# Design review of a nanobody against a subtilisin inhibitor-like protein

The target is a subtilisin inhibitor-like protein from Hyphomicrobiales, possibly a single domain of a longer chain.

Target sequence: MPIRVALATAAVIATVVSAQAAKRLEVGQSGVLHTTALACPTLEGLQAVLKTAKADFDAGLAKAAAEGCKSYGKGMDIFVVEVPNAYVACIRPKGEKSCVWTTQDRVHAID

Starting nanobody, numbered sequentially along the chain: EVQLVESGGGLVQPGGSLRLSCAASGFPLSDFEVSWVRQAPGKGLEWIGRIRKDGSLGYNPSLESLVTISRDNSKNTLYLQMNSLRAEDTATYYCARQGDSRRRGIGGFIAYWGQGTTVTVSS

The two are predicted to dock like this:
Amino acid sequence: MPIRVALATAAVIATVVSAQAAKRLEVGQSGVLHTTALACPTLEGLQAVLKTAKADFDAGLAKAAAEGCKSYGKGMDIFVVEVPNAYVACIRPKGEKSCVWTTQDRVHAID
Amino acid sequence: EVQLVESGGGLVQPGGSLRLSCAASGFPLSDFEVSWVRQAPGKGLEWIGRIRKDGSLGYNPSLESLVTISRDNSKNTLYLQMNSLRAEDTATYYCARQGDSRRRGIGGFIAYWGQGTTVTVSS
């Protein structure tokens, strides 16, 4: 063996733990609903519900009904399909073919 | 922590009556507007009615003759009395409180929801 087999000093600076926004979801993550969640078929519908509910909670619930929004139970497995910002996501509940729009605080991502 | 726990659901015959309870903890029920909503299988949400802070009631006009909302502040519990039940009343029933007014944006609608209680009206 050549004596100048320098040990490749693998400088293992392994743990750059970037402080990630703790609740930001990423496309492709699996997760679970950790609380009951309202979810809507469209992003525009979810946004309209959130705006209406901010001003008048009862009107917001009525708007959710009009937009075809549904309640999804705690513990439901989901897959993250779209994440346009830090606040909302389109998630696909297990066994469903389409994603539904909800707020990210309803979801615990796995990994 | 704010929690809402619904109870009193079960199997009931058509024409029967049922009273649902919503036990609140972590906040005084008298300080917030709280609503009853339901979701039938495969359908969207339906608003049933609400109680305001001062105890005044509002109902969905299509359900007003069939339901009664009441509150017992000493038990921190909201009730939904339902009469003349039909197969169409089969649903999961939730009570929901609006989020804290100090939390803006998404937190404004992030209502505190219970897990729901299921009513099945056998036909």
């Amino acid at each position: 063996m050549p004596i100048r087999v320098a040990l490749a000093t693998a400088a293992v600076i392994a743990t750059v733990v970037s402080a990630q926004a703790a609740k930001r979801l990423e496309v492709g993550q699996s997760g679970v609903l950790h609380t009951t969640a309202l979810a809507c078929p469209t992003l525009e519908g979810l946004q309209a519900v959130l705006k209406t509910a901010k001003a008048d909670f009862d009107a917001g619930l009525a708007k959710a009904a009009a937009e075809g929004c549904k309640s999804y139970g705690k513990g439901m497995d989901i897959f993250v399909v779209e994440v346009p910002n830090a606040y909302v996501a389109c998630i696909r509940p297990k066994g469903e073919k389409s994603c539904v729009w909800t707020t990210q605080d309803r979801v615990h991502a796995i990994d | 922590e704010v929690q809402l726990v619904e109870s009193g659901g079960g199997l009931v015959q058509p024409g029967g009556s049922l009273r649902l309870s919503c036990a609140a903890s972590g906040f005084p029920l008298s300080d917030f507007e709280v609503s009853w909503v339901r979701q039938a299988p495969g359908k969207g949400l339906e608003w049933i009615g609400r109680i305001r802070k001062d105890g005044s009631l509002g109902y969905n006009p299509s359900l007003e003759s069939l339901v009664t909302i009441s509150r017992d502040n000493s038990k921190n519990t909201l009730y939904l009395q339902m009469n003349s039940l039909r197969a169409e009343d089969t649903a999961t029933y939730y009570c929901a409180r609006q989020g804290d007014s100090r939390r803006r944006g998404i937190g404004g609608f992030i209502a505190y929801w219970g897990q729901g209680t299921t009513v099945t009206v056998s036909s």

The site centres on a helical, largely hydrophobic surface of the target that includes Leu50, Phe57 and Leu61, with Leu38 and the acidic Asp58 alongside. The starting nanobody covers the hydrophobic patch with Phe109 of CDR3, forms a salt bridge to Asp58 with Arg50 of CDR2, and rests its framework against target Thr36, Leu61 and Ser71.

All structures and binding changes here are computed predictions, with none observed in an experiment. Each mutant is compared with its parent, the best design up to that point.

## Q98E

Gln98 in the binder's CDR3 lies against target Phe57 and is replaced by glutamate. Predicted binding is about the same, so the parent stays. Glu98 keeps the contact, probably because the two side chains have nearly the same shape.

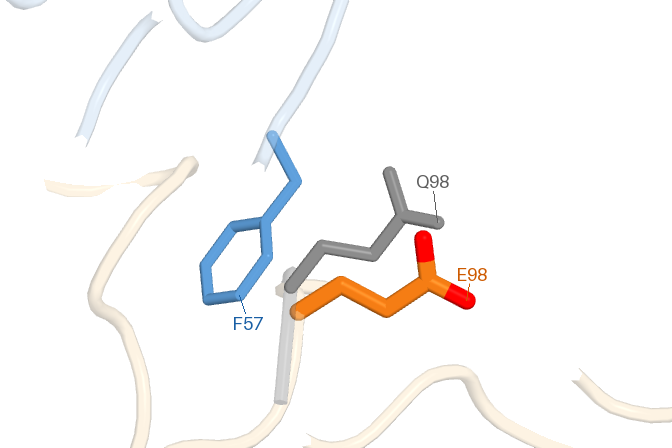
Q98E beside target Phe57, with the old side chain gray, the new one orange and the target blue. These views use one predicted model apiece and draw its polar contacts as dashes; the text follows the consensus of the predictions, so the two can differ.

## S56D and I110L

Binder Ser56 in CDR2 has no lasting target contact, and Ile110 in CDR3 only grazes target Arg106. The mutant is predicted to bind about as tightly as the parent and is not kept. Leu110 reaches target Leu38 and makes a backbone hydrogen bond to Arg106, without evident net benefit.

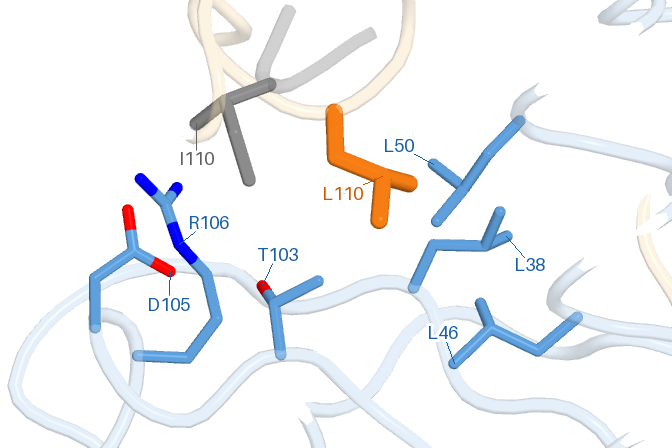
I110L among target Leu38, Leu46, Leu50 and Arg106.

## S35K and R97Y

Binder Ser35 in CDR1 hydrogen-bonds to target Asp58, while Arg97 in CDR3 brushes target Phe57. With both replaced, the nanobody is predicted to bind more weakly. The complex cannot be modelled reliably. Lysine may be too long for the serine's space despite the nearby acid, but either replacement could be responsible.

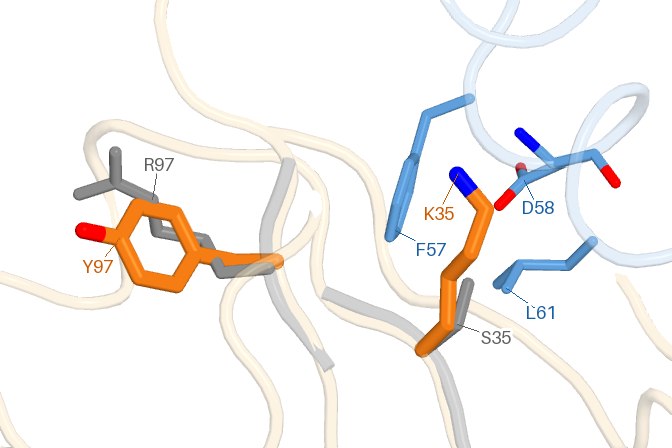
S35K and R97Y laid onto the parent's pose, with target Phe57, Asp58 and Leu61.

## F109G and I110L

Binder Phe109 nestles among target Leu38, Val49, Leu50, Ala53, Phe57 and Leu61, whereas its neighbour Ile110 hardly reaches target Arg106. Replacing the pair leaves predicted binding essentially unchanged, and the parent stands. Gly109 retains only faint contacts, but Leu110 now covers target Leu38, Ala53, Phe57 and Leu61, perhaps standing in for the ring.

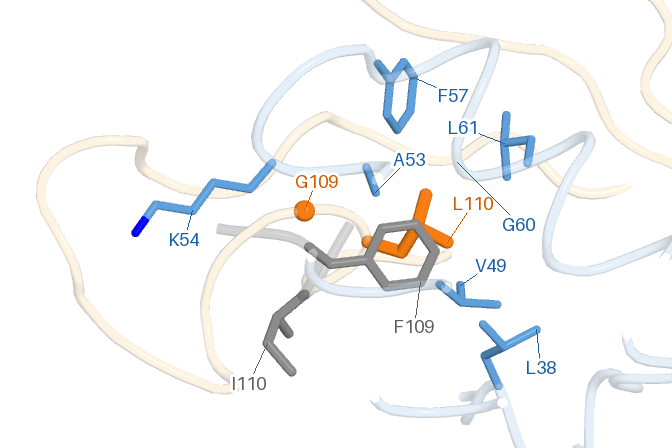
F109G and I110L with target Leu38, Ala53, Phe57 and Leu61.

## Q98E, I106R and F109G

In CDR3, Gln98 touches target Phe57, Ile106 leans on target Tyr87, and Phe109 covers the hydrophobic patch. No clear change in binding is predicted, so none of the replacements is kept. Glu98 still meets Phe57, Arg106 only skims Tyr87, and Gly109 has no stable partner. The contacts do not explain why losing so much packing is tolerated.

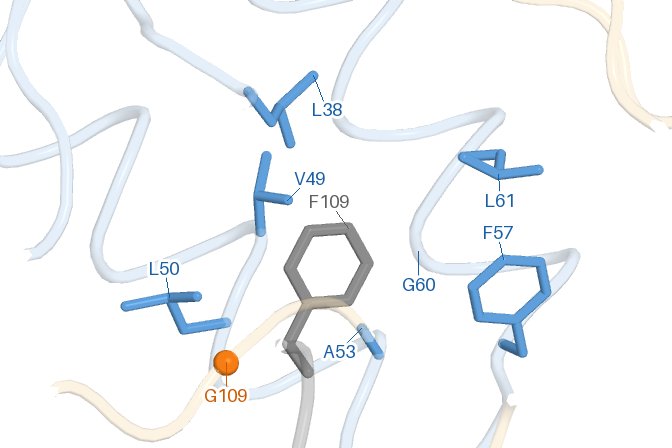
F109G with target Leu38, Leu50, Phe57 and Leu61.

## S35R, A96Q and F109R

Binder Ser35 bonds to target Asp58, Ala96 of CDR3 lightly touches target Phe57, and binder Phe109 sits on the hydrophobic patch. This mutant is predicted to bind more weakly. It has no dependable placement on the target. Crowding at positions 35 and 96 or a charge on the nonpolar patch could be the cause, and these cannot be separated.

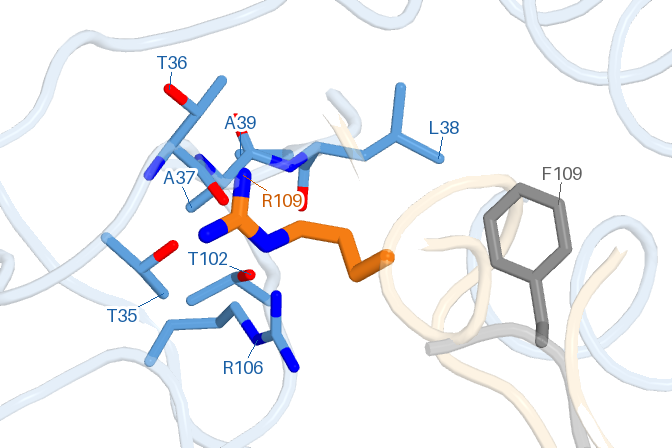
F109R laid onto the parent's pose, near target Thr36, Leu38, Thr102 and Arg106.

## A96G and R97F

Binder Ala96 and Arg97 each make marginal contact with target Phe57. The prediction is that this mutant binds more weakly. Its binding geometry is too uncertain to yield contacts. Both residues lie at the base of CDR3, so the replacements may disturb how the loop is supported.

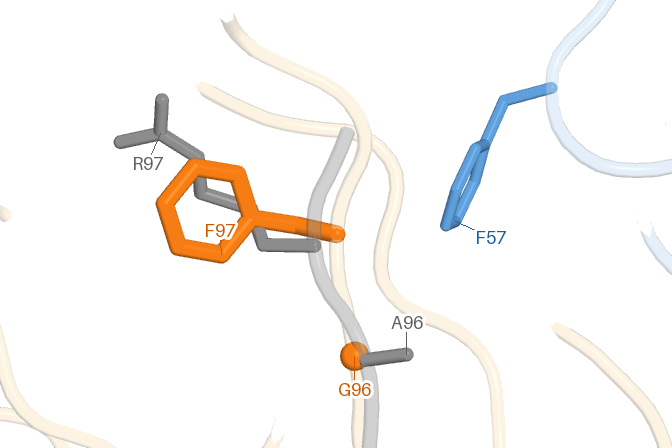
A96G and R97F laid onto the parent's pose beside target Phe57.

## Q98E, S101P and I110L

Within CDR3, Gln98 rests on target Phe57, Ser101 has no regular partner, and Ile110 grazes target Arg106. The mutant is predicted to bind more tightly and becomes the parent.

Glu98 stays on Phe57, Pro101 brushes target Lys54, and Leu110 fits against target Leu38 and Phe57. Target Asp58 is relieved of the nearby negative charge of binder Glu33, although it loses its hydrogen bond to binder Ser35. Proline may stiffen the loop in a useful shape, but it is never tested alone, so the credit belongs to the combination.

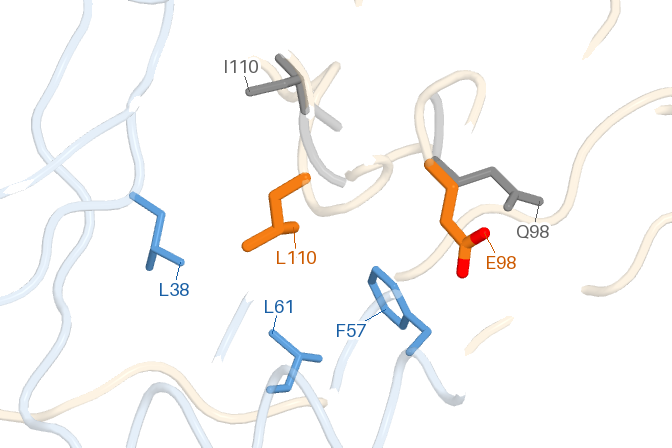
I110L and Q98E with target Leu38, Phe57 and Leu61, the old binder laid onto the new pose.

## F109G

In this parent, binder Phe109 spans the same hydrophobic patch as before, plus target Gly60. With glycine there, the nanobody is predicted to bind more weakly, so phenylalanine stays. Gly109 only skims target Leu50, Ala53 and Lys54, and the binder shifts: its Leu110 leaves target Phe57, and its Glu33 again approaches target Asp58. Since two earlier combinations tolerate glycine, the ring's value seems to depend on the surrounding loop.

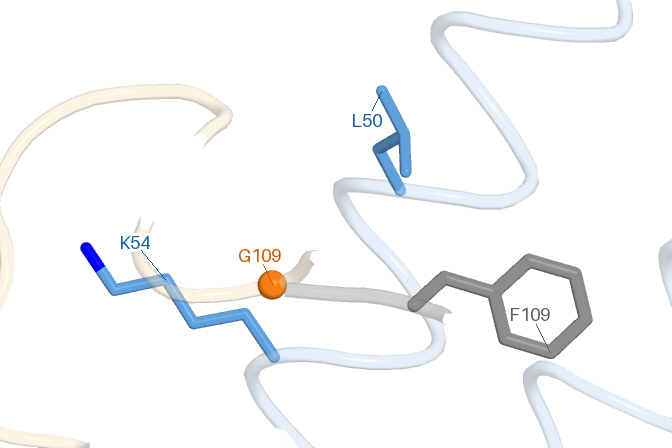
F109G with target Leu50 and Lys54, the old binder laid onto the new pose.

## R103L and A111G

Arg103 of CDR3 makes no consistent target contact, and the backbone of binder Ala111 hydrogen-bonds to target Arg106. Together the replacements give a mutant predicted to bind more tightly, and both are carried forward. Leu103 remains unengaged and Gly111 keeps the bond, while framework Trp113 gains a backbone hydrogen bond to target Thr35 and contact with target Leu61. Some packing is lost elsewhere. The loop may settle more comfortably, though neither replacement is isolated.

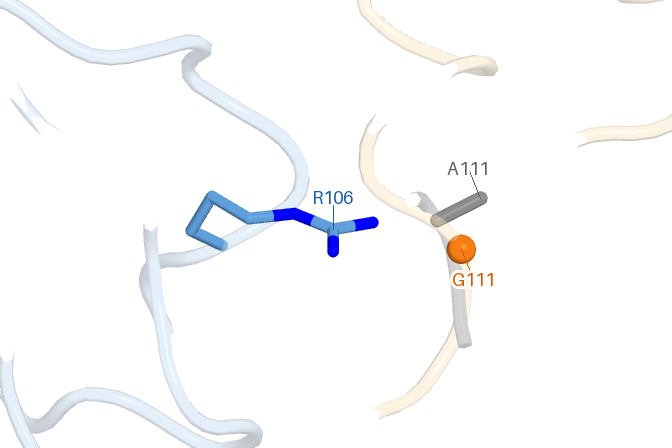
A111G beside target Arg106.

## G107R and L110F

Gly107 of CDR3 lies at the fringe of target Thr103, Asp105 and Arg106, and binder Leu110 contacts target Leu38. The mutant is predicted to bind far more weakly. Yet Arg107 forms a salt bridge with Asp105, and Phe110 reaches target Leu38, Leu46, Leu50 and Thr103. These contacts do not account for the loss, although the added bulk may strain the loop.

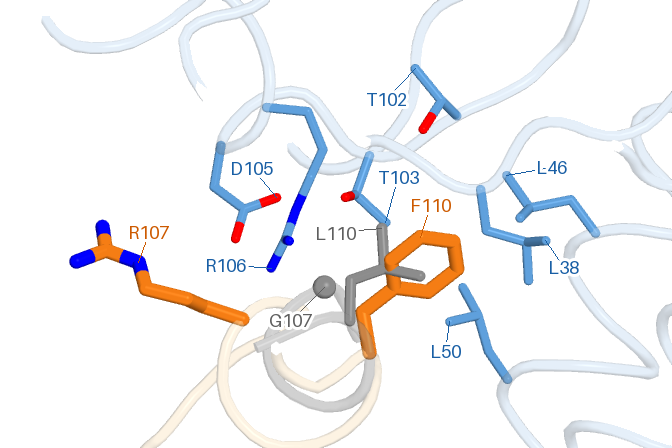
G107R and L110F among target Leu38, Leu46, Leu50, Thr103 and Asp105.

## R102E

This replacement reverses the charge of Arg102, a CDR3 residue with no persistent target contact. Binding is predicted to be weaker, so arginine stays. Glu102 has no partner either, leaving an indirect effect on loop shape or electrostatics as a possible reason.

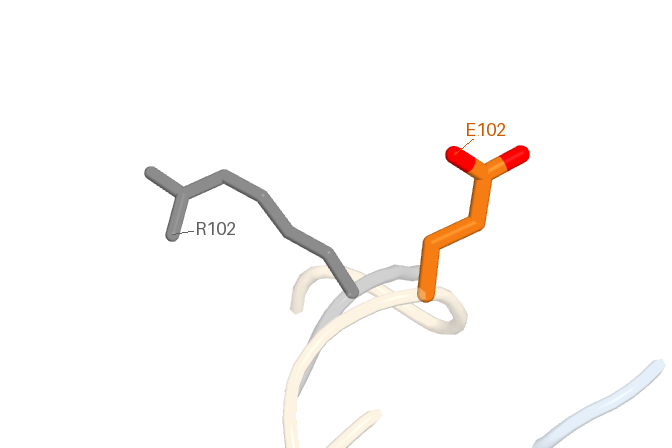
R102E, with no target residue near enough to draw.

## S56D

Binder Ser56, still without a steady partner on the target, becomes aspartate. This mutant is predicted to bind more tightly and takes over as parent. Asp56 also stays clear of the target. Binder Glu33 gains a hydrogen bond to the backbone of target Asp58, but nears the negative charges of target Asp56 and Asp58. The contacts offer no clear explanation, and the earlier neutral result alongside I110L suggests that the benefit depends on context.

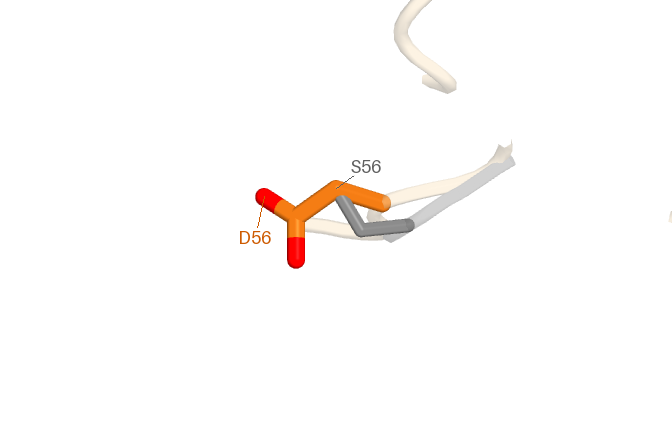
S56D, the old binder laid onto the new pose, with no target residue near enough to draw.

## R97Y and I106L

Binder Arg97 brushes target Phe57, and binder Ile106 sits against target Leu50 and Tyr87. Compared with the parent, the mutant is predicted to bind more weakly. Tyr97 still only brushes Phe57, while Leu106 keeps both partners and adds target Thr103. Binder Ala96 loses its contact with Phe57, and framework contacts with target Ser71 and Leu61 diminish. Arg97 may support the loop, since every mutant replacing it fares worse, though always with another replacement present.

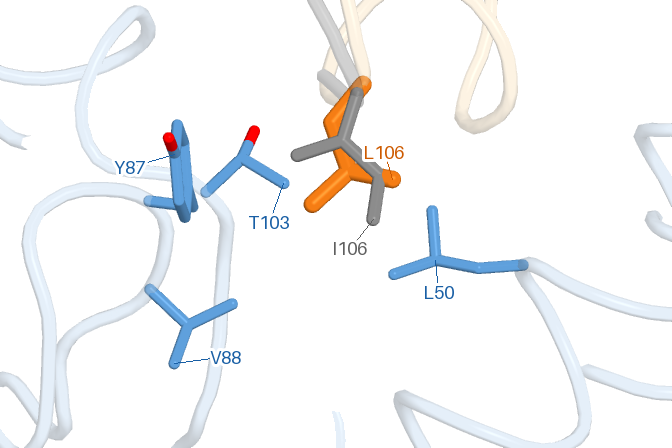
I106L with target Leu50, Tyr87, Val88 and Thr103.

## S35L and I106L

Binder Ser35 now only grazes target Asp58 and Leu61, and binder Ile106 contacts target Leu50 and Tyr87. With leucine at both positions, the nanobody is predicted to bind much more weakly. Leu106 keeps the same partners, while Leu35 presses against target Phe57, Asp58 and Leu61. Binder Glu33 and Leu45 lose hydrogen bonds to the target backbone, and binder Trp47 leaves Leu61. Bulk at position 35 may wedge the surfaces apart, though I106L could contribute.

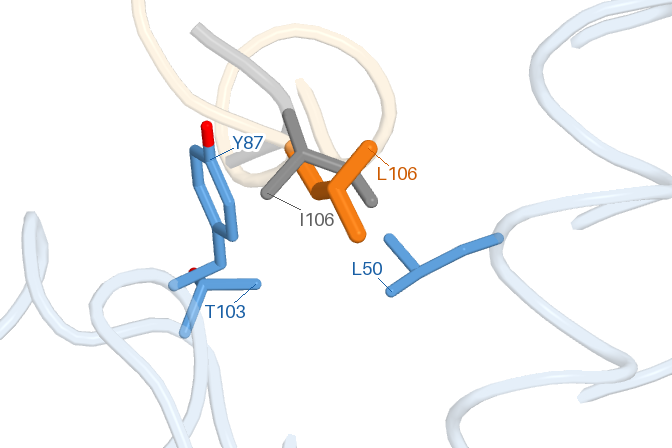
I106L with target Leu50, Tyr87 and Thr103.

## G107K

Binder Gly107, whose backbone now hydrogen-bonds to target Arg106, becomes lysine. Predicted binding hardly moves, and the parent is retained. Lys107 lies against target Asp105 instead, in what appears to be an even trade.

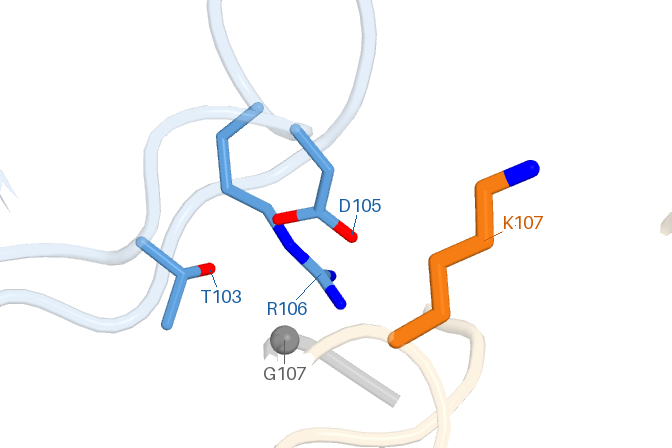
G107K near target Thr103, Asp105 and Arg106.

## G107S and L110N

Binder Gly107 bonds to target Arg106, and binder Leu110 tucks against target Leu46, Leu50 and Thr103. The resulting mutant is predicted to bind far more weakly. Ser107 touches Thr103, and Asn110 hydrogen-bonds to target Thr102, Thr103 and the Leu38 backbone, while binder Ile106 loses target Tyr87. The new bonds probably cannot repay the cost of burying a polar amide in place of leucine, although G107S may share the blame.

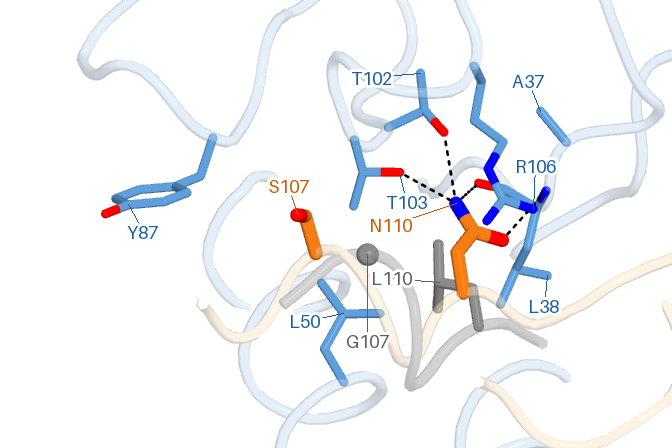
G107S and L110N among target Leu38, Thr102, Thr103 and Arg106.

## The design with S56D, Q98E, S101P, R103L, I110L and A111G

The best design overall carries these six replacements. It is predicted to bind far more tightly than the starting nanobody, and its interface is modelled with confidence.

Final sequence: EVQLVESGGGLVQPGGSLRLSCAASGFPLSDFEVSWVRQAPGKGLEWIGRIRKDGDLGYNPSLESLVTISRDNSKNTLYLQMNSLRAEDTATYYCAREGDPRLRGIGGFLGYWGQGTTVTVSS

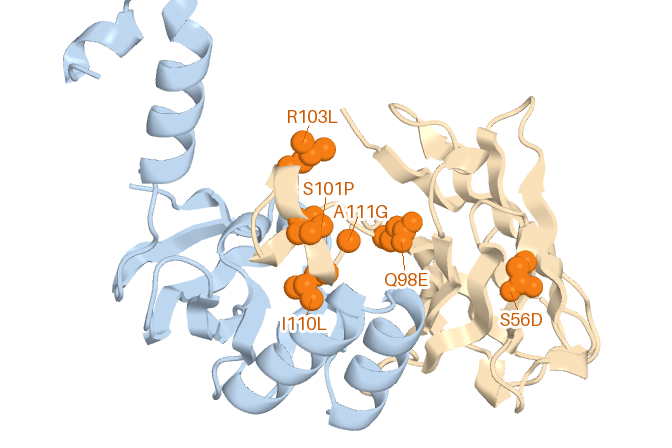
The whole final complex, with the target pale blue, the binder pale orange and the side chains that differ from the start as orange spheres.

## What this target wants from a binder

The predictions favor a hydrophobic CDR3 face, with Leu110 against target Leu46, Leu50 and Thr103, and Ile106 against target Leu50 and Tyr87. Binder Phe109, which ends up on target Lys54, appears worth keeping in the revised loop. Binder Ala96 and Glu98 meet target Phe57, and the backbones of binder Gly107 and Gly111 bond to target Arg106.

The framework carries much of the remaining interface. Its nonpolar Val37, Leu45, Trp47 and Trp113 cover target Leu38 and Leu61, and its Gln39 and Tyr94 hydrogen-bond to target Ser71. Arg50 of CDR2 supplies the positive charge for target Asp58. Away from direct contact, the predictions also favor binder Asp56 and Arg102.

In the binder, the predictions argue against glutamate at position 102 and, on the evidence of combined replacements only, against a large residue at 35, an aromatic at 97, leucine at 106, and phenylalanine or asparagine at 110. They favor a small side chain at 35 and a medium aliphatic one at 110, even where alternatives make more contacts.